The target is an N-acetyltransferase domain-containing protein from Actinocatenispora. The site combines proline-rich loops, one carrying a tryptophan, with nearby strand residues and a helix that offers both hydrophobic side chains and arginines.

Target sequence: MISVRPVPPDDAALTTLGVADPPPWALCLLAERDGTAVGCCVLTGAPPGPPGVVELVRIDTLVVLPGVAGAERALLTAAERFAARLGASAVLLAEYRPGIEVAGYRPTDDGYRKPLPQR

Starting nanobody: QVQLQESGGGLVQPGGSLTLSCAASGYNQVPYKVGWFRQAPGKENEGVAAIWHDKNLDTYADSVKGRFTISRDNAKDTVYLRMNSLKPEDTAIYYCASRKTDIVASDTQMYWGQGTQVTVSS

The predicted pose of the binder on its target:
């Protein structure tokens, strides 16, 4: 079973997976299988002007160890849930990943976006 | 509950220095991350720096590394942003912001100050 949880930006598992020095205010998510880190992603987003909700959450980094079934899907699902709870209307992937169309991502000028349900 | 109040903005020449303060209250002993965003005219809001209340961890945007230093005084519940070697592109409204350090699904609330203007002009 793949579980996903937030971790601080200095978590050793991030460095082990090749993620160093995430941006300030980034949300870092760690995927684990049986307590072993198998993937991570780094989420960023900024409110549109003075204090408001985050309109768009970006997945800046998405890393999954080879051969770990379900890890990428678990990370995308968790990222989308956090983005929705932050009030975002969409999630953006900057680069194509195989199968993202089935996950609901559509091409845009700045990458691939998935709209999120209104709350 | 949580309230944030910025101060220390102003007009400064390129190469100058300025220190922003963020007085924070209402945490009720829960760990928080406090820091700064900025928004220049016509640009997206940018995360500048953050410091964790409950551990020795501070983070910076690449654009300010080596020039800005974030620090905290827990006795005064105040976070400082010391900005050195200021450039015209640092001109923005700077907002103090805060969120719990443990970002569980049940609490993603972000708290914001009112903003303070920093203008770097020759």
């Amino acid at each position: 079973m793949i579980s996903v949880r937030p971790v601080p930006p200095d978590d050793a598992a991030l460095t082990t997976l090749g993620v160093a020095d995430p941006p300030p205010w980034a949300l870092c998510l760690l995927a684990e299988r049986d307590g072993t880190a198998v993937g991570c992603c780094v989420l960023t987003g900024a409110p549109p002007g003075p204090p408001g909700v985050v309109e768009l959450v970006r997945i800046d980094t998405l890393v999954v160890l080879p051969g770990v079934a379900g890890a990428e899907r678990a990370l995308l699902t968790a990222a989308e849930r956090f983005a929705a709870r932050l009030g975002a209307s969409a999630v953006l992937l900057a680069e194509y990943r195989p199968g993202i169309e089935v996950a609901g991502y559509r091409p845009t000028d700045d990458g691939y976006r998935k709209p999120l349900p209104q709350r | 509950q949580v309230q944030l109040q910025e101060s220390g903005g102003g007009l400064v020449q390129p190469g100058g220095s300025l220190t922003l303060s963020c007085a924070a209250s209402g945490y009720n002993q829960v760990p928080y991350k406090v820091g700064w965003f900025r928004q220049a005219p016509g640009k997206e809001n940018e995360g500048v720096a953050a410091i964790w209340h409950d551990k020795n961890l501070d983070t910076y945007a690449d654009s300010v590394k080596g020039r800005f230093t974030i620090s905290r005084d827990n006795a005064k519940d105040t976070v400082y942003l010391r900005m050195n070697s200021l450039k015209p592109e640092d001109t923005a409204i700077y907002y103090c912001a805060s969120r719990k350090t443990d970002i569980v699904a049940s609490d993603t609330q972000m708290y914001w100050g009112q903003g303070t203007q920093v203008t770097v002009s020759s």

All structures and binding outcomes here are computed, not measured. Numbering runs sequentially along each chain, with no antibody scheme, and residues are the binder's unless marked as the target's.

At the start, K33, F37, A50, A97 and M110 surround target W25. CDR2 covers target P9 and D10, while CDR3 reaches target L27, R85 and L86. Each trial makes several swaps in the template, meaning the best design so far, so any explanation involving one swap is an inference.

## Trial 1

It would seem that A50L/A97L/S106F leaves predicted affinity far lower. The variant has no reliable pose, so its contacts can't be read. Both alanines sit against target W25 in the template, and leucines may crowd out that ring. S106 only grazes target R85.

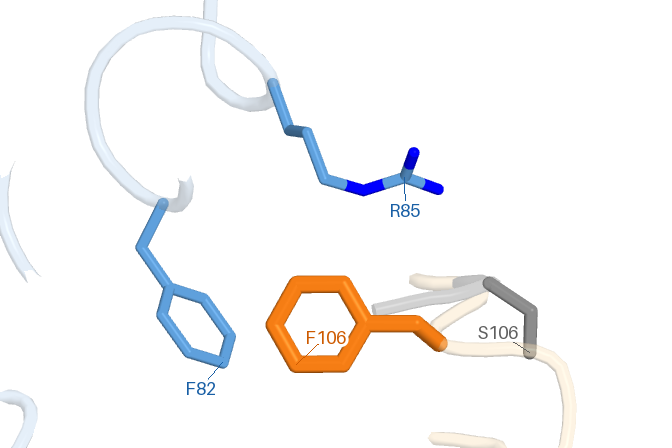
S106F overlaid on the template's pose near target F82 and R85, with the old side chain gray, the new one orange and target residues blue. Each close-up shows one of several predicted models, with close polar atoms joined by dashes; the text goes by what most predictions agree on, which may be fewer bonds.

## Trial 2

The likely effect of T101Y/S106D/T108I is that modelled binding gets stronger, and this becomes the template. In CDR3, Y101 rests on target P6 and F82, where threonine had no stable contact. D106 forms a salt bridge with target R81. I108 trades threonine's hydrogen bond to the target R85 backbone for contact with target F82, keeping L86. Matching both the helix's charge and its greasy surface plausibly outweighs the contacts lost by I103 and A105.

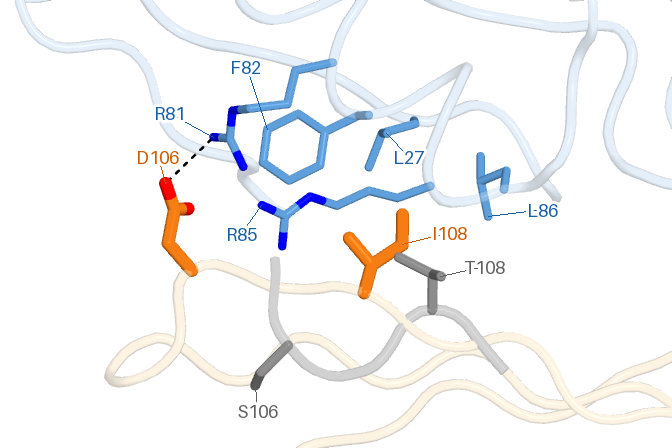
T108I and S106D with target L27, R81, F82, R85 and L86.

## Trial 3

Given K33A/L57S/D58R, predicted binding rises, and these swaps carry forward. A33 in CDR1 still meets target W25, though lysine's hydrogen bond to the target P24 backbone goes. In CDR2, S57 hydrogen-bonds to target D10, probably suiting a carboxylate better than leucine does. R58 only brushes that aspartate and K55 loses its salt bridge to it, so charge pairing is an unlikely explanation.

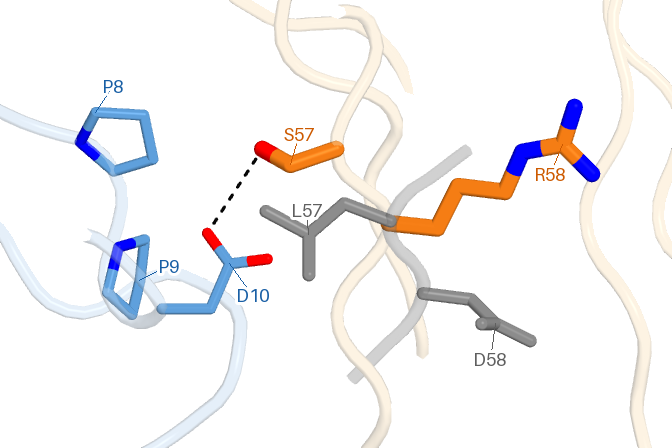
L57S and D58R beside target P8, P9 and D10.

## Trial 4

Against the template, G35D/S57D/I108P sharply lowers computed affinity. D57 replaces the hydrogen bond to target D10 with a likely repulsion. P108 keeps target F82 and reaches R81 and R85, but gives up target L27 and L86. D35, like glycine, hardly meets target W25. The binder also shifts, and A33 and W36 lose hold of that tryptophan.

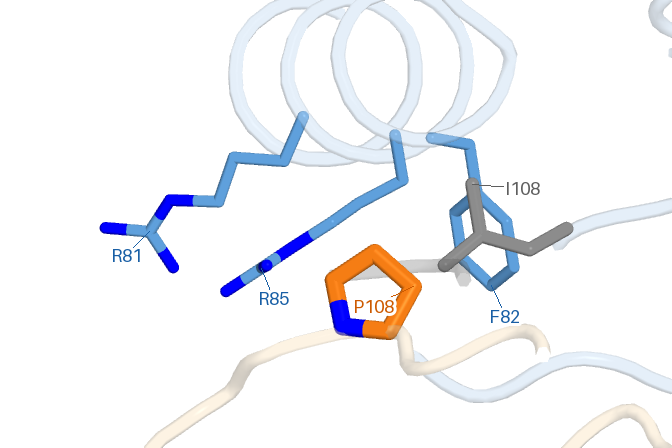
I108P near target R81, F82 and R85, with the old binder overlaid on the new pose.

## Trial 5

W52M/Y101E/D107Q would seem to leave predicted affinity much lower. M52 keeps target P9 but loses P8, E101 abandons target P6 and F82, and Q107 drops aspartate's salt bridge to target R85. Aromatic rings stack well on prolines, so losing them may matter alongside the lost charge pair.

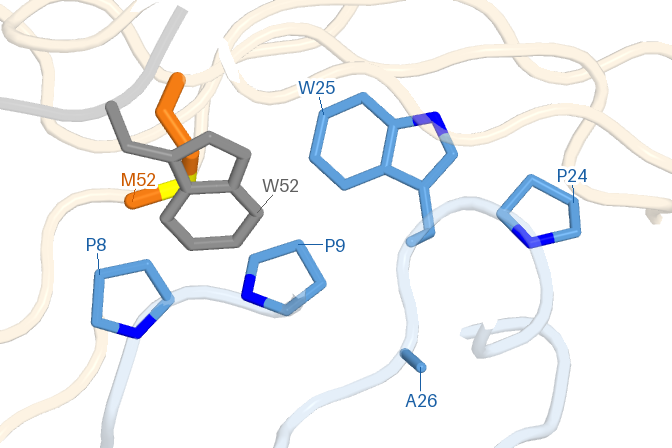
W52M with target P8, P9, P24 and W25.

## Trial 6

The expected effect of S57K/A97V/A105G is much weaker binding. K57 lies against target D10 without serine's hydrogen bond, and no salt bridge forms despite the opposite charges. V97 still meets target W25, perhaps too tightly, and G105 skims target R85. The contacts don't account well for so large a drop.

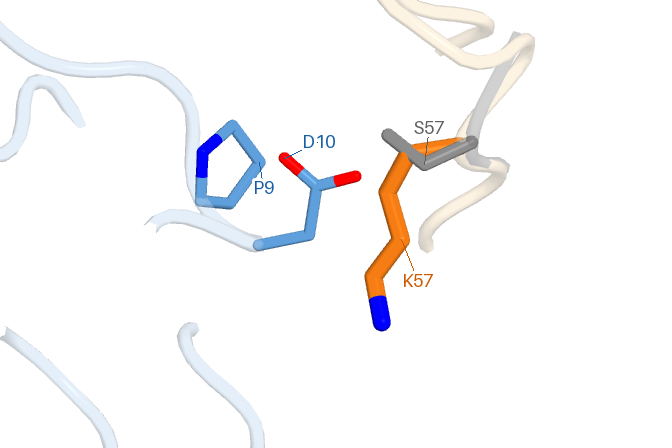
S57K near target P9 and D10, with the old binder overlaid on the new pose.

## Trial 7

With Y32L/D54I/M110W, modelled binding drops steeply. L32 in CDR1 loses tyrosine's hydrogen bonds to the target backbone at P6 and V7, and I54 loses a faint touch on target P8. W110 adds target W25 to methionine's contact with target P47. Meanwhile, A61 comes off target P24 and I108 off target L86, so the bulky indole may disturb the wider fit.

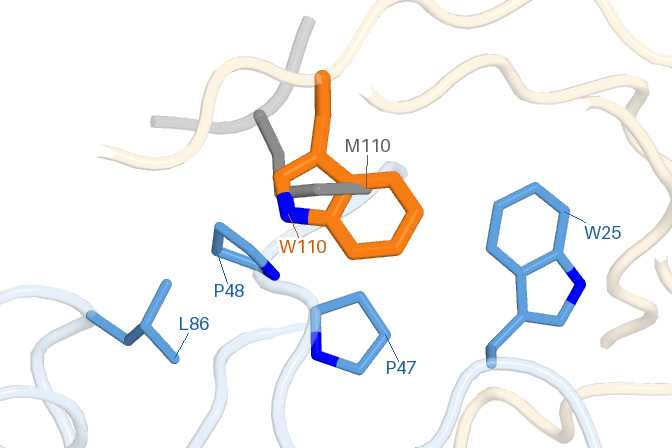
M110W among target W25, P47, P48 and L86.

## Trial 8

Relative to the template, R58K/A105L/I108T lowers predicted affinity. Positions 58 and 105 remain marginal to the interface. T108 keeps target L86 but loses L27 and F82, which suggests that a smaller, more polar side chain underfills this hydrophobic patch.

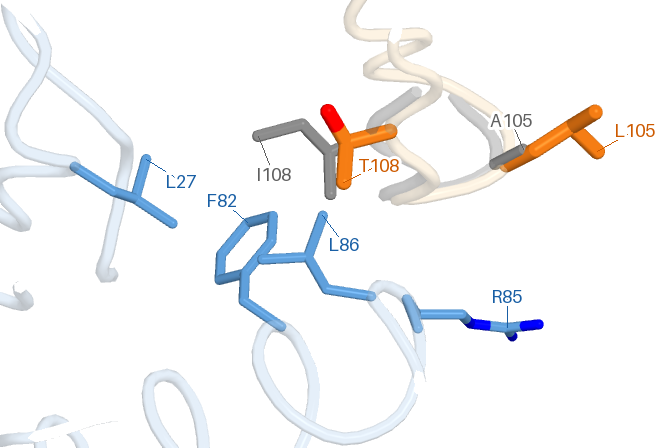
I108T and A105L with target L27, F82, R85 and L86.

## Trial 9

It appears that D54Y/Y101R/D107L leaves computed affinity far lower. R101 has none of tyrosine's packing on target P6 and F82, and L107 cannot replace the salt bridge to target R85. Y54 finds no lasting partner. Elsewhere, E44 comes near target E55, possibly adding repulsion.

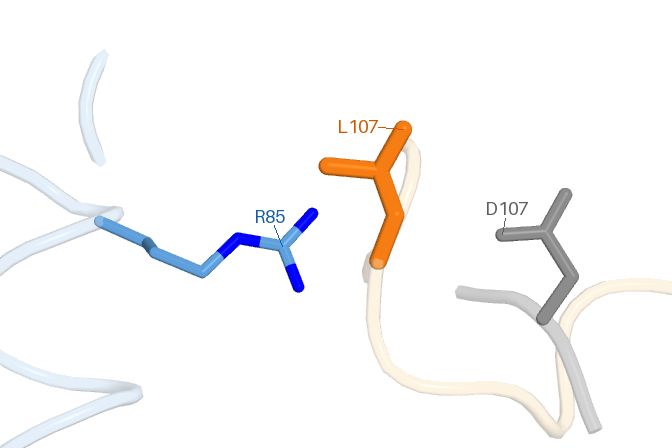
D107L beside target R85, with the old binder overlaid on the new pose.

## Trial 10

The predicted effect of R58L/D107W/M110L is that binding gets much weaker. W107 exchanges its salt bridge for packing on target F82, A84 and R85, while Y101 loses target F82 and D106 its bridge to target R81. The tryptophan may be displacing its neighbours. Position 110 moves from target P47 to W25, and 58 stays peripheral.

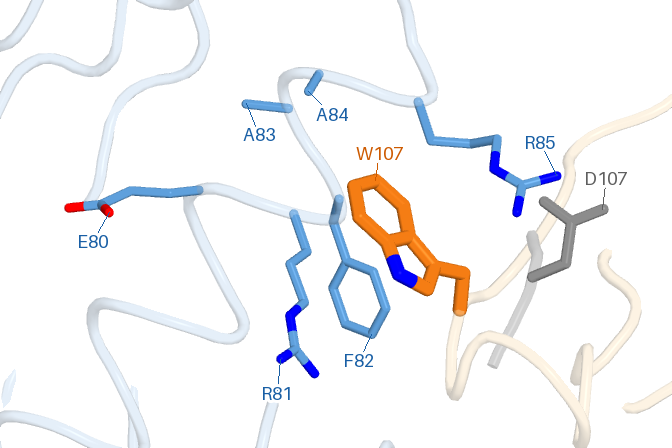
D107W against the target helix from E80 to R85.

## Trial 11

Given S57T/A105F/I108G, computed binding falls a long way. Glycine gives up isoleucine's grip on target L27, F82 and L86, and T57 touches target D10 without a hydrogen bond. F105 gains target V4 and F82, but D106 and D107 lose their salt bridges, perhaps because CDR3 rearranges without its hydrophobic anchor.

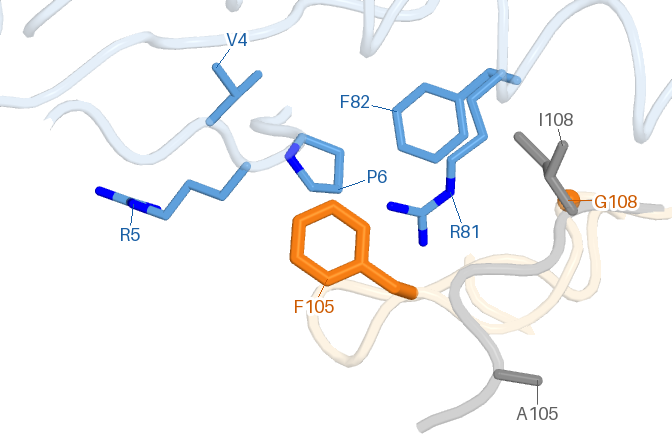
A105F and I108G near target V4, P6, R81 and F82, with the old binder overlaid on the new pose.

## Trial 12

With the template as the baseline, V34I/T59I/Y101W lowers modelled affinity. I59 keeps threonine's packing on target P9, D10 and P24, but has no hydroxyl to bond to the target P24 backbone, a plausible cost. W101 holds target F82 and trades P6 for L27. Position 34 still only grazes target W25.

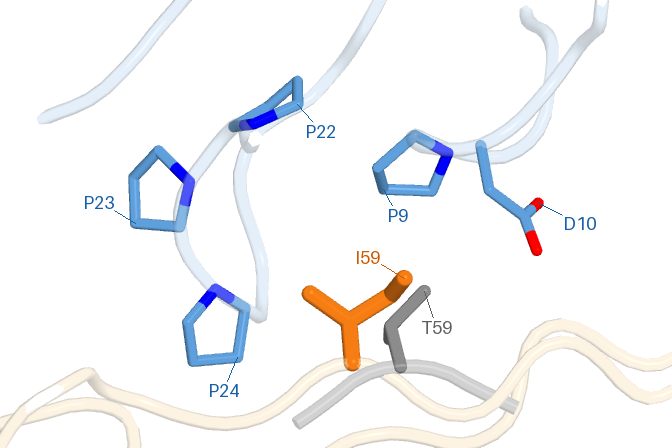
T59I with target P9, D10 and P22 to P24.

## Trial 13

It would seem that V34F/W52R/T59Y leaves predicted affinity far lower. No dependable pose emerges, so the cause is uncertain. W52R removes the ring lying on target P8 and P9, while the new rings at 59 and 34 may be too large near target P24 and W25.

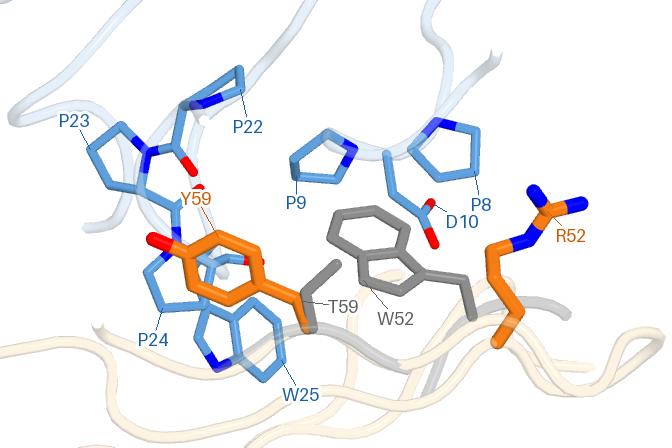
W52R and T59Y overlaid on the template's pose near target P8 to D10 and P22 to W25.

## Trial 14

The likely effect of A50V/Y101F/I108L is weaker computed binding. V50 adds target P24 to its contact with W25, yet A33 and A49 lose their contacts with that tryptophan, hinting at crowding. L108 keeps only target L86, so isoleucine's shape may matter as well as its greasiness. F101 retains target P6 and F82 and adds L27.

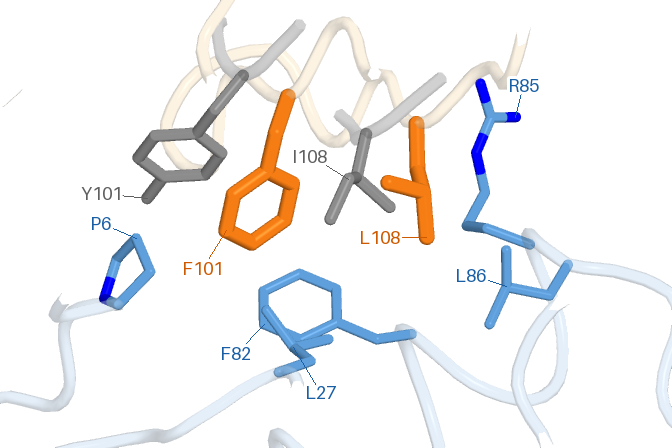
I108L and Y101F with target P6, L27, F82 and L86.

## Trial 15

With Y32L/V34T/M110Y, predicted binding rises, and this becomes the template. Y110 spans target W25, P47 and L86, where methionine reached only P47. I108 exchanges target L86 for P6, and A105 regains a backbone hydrogen bond to target R85. L32 gives up tyrosine's hydrogen bonds and T34 stays marginal, so Y110 is the likeliest contributor, though it isn't tested alone. Y32L also appears in trial 7, so it is evidently tolerable in some company.

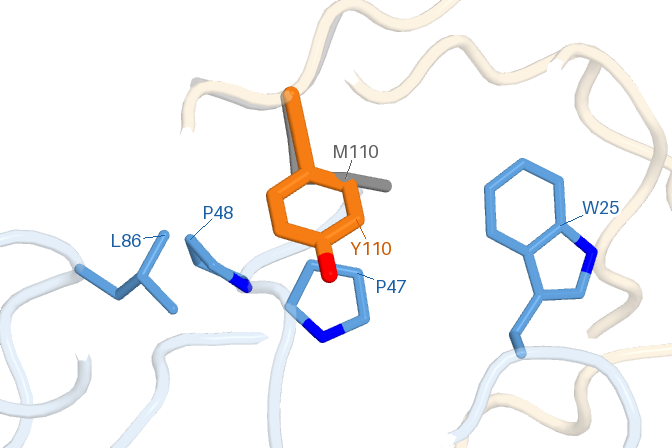
M110Y among target W25, P47, P48 and L86.

## Trial 16

Compared with the template, N56D/A105R/D107K keeps predicted affinity about at baseline, and the swaps aren't kept. Position 56 stays unengaged, and R105 loses the backbone bond to target R85. K107 still lies against that arginine and bonds to the target A84 backbone. New bonds from D106 and I108 to target R85 may offset Y101 leaving target P6 and F82.

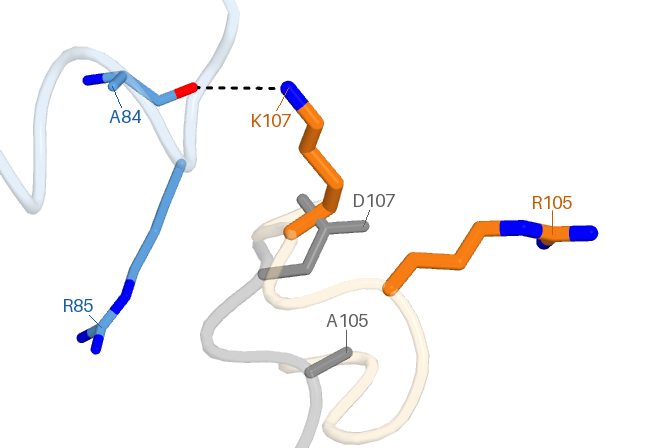
D107K and A105R near target A84 and R85, with the old binder overlaid on the new pose.

## The resulting design

The best design comes from trial 15 and carries Y32L/K33A/V34T/L57S/D58R/T101Y/S106D/T108I/M110Y. It is predicted to bind far better than the start, with a confidently modelled interface.

Final sequence: QVQLQESGGGLVQPGGSLTLSCAASGYNQVPLATGWFRQAPGKENEGVAAIWHDKNSRTYADSVKGRFTISRDNAKDTVYLRMNSLKPEDTAIYYCASRKYDIVADDIQYYWGQGTQVTVSS

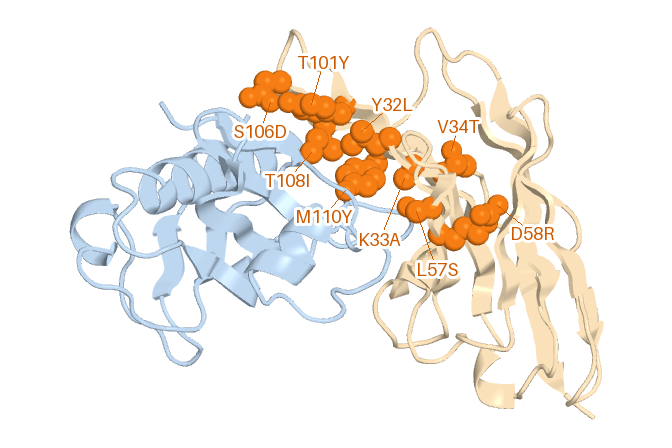
The final complex, with the target pale blue, the binder pale orange and side chains that differ from the start as orange spheres.

Around target W25, the predictions favor small side chains at 33, 50 and 97, flanked by F37, R99 and a tyrosine at 110. On the target's prolines they favor aromatic rings: W52 on target P8 and P9, Y95 on target P50, and W112 along target P47 to P50. Small hydroxyl side chains suit the polar spots, with S57 bonding to target D10 and T59 to the target P24 backbone.

At the helix, they favor isoleucine at 108 and tyrosine at 101 against target F82, with D106 paired to target R81. Position 107 takes aspartate or, in one combination, lysine, while every variant with an uncharged residue there fares far worse.

Since no swap is tested alone, the warnings are tentative. The predictions disfavor extra bulk at 50 and 97, an acid facing target D10, removing the rings at 52 or 101, and shrinking or reshaping I108.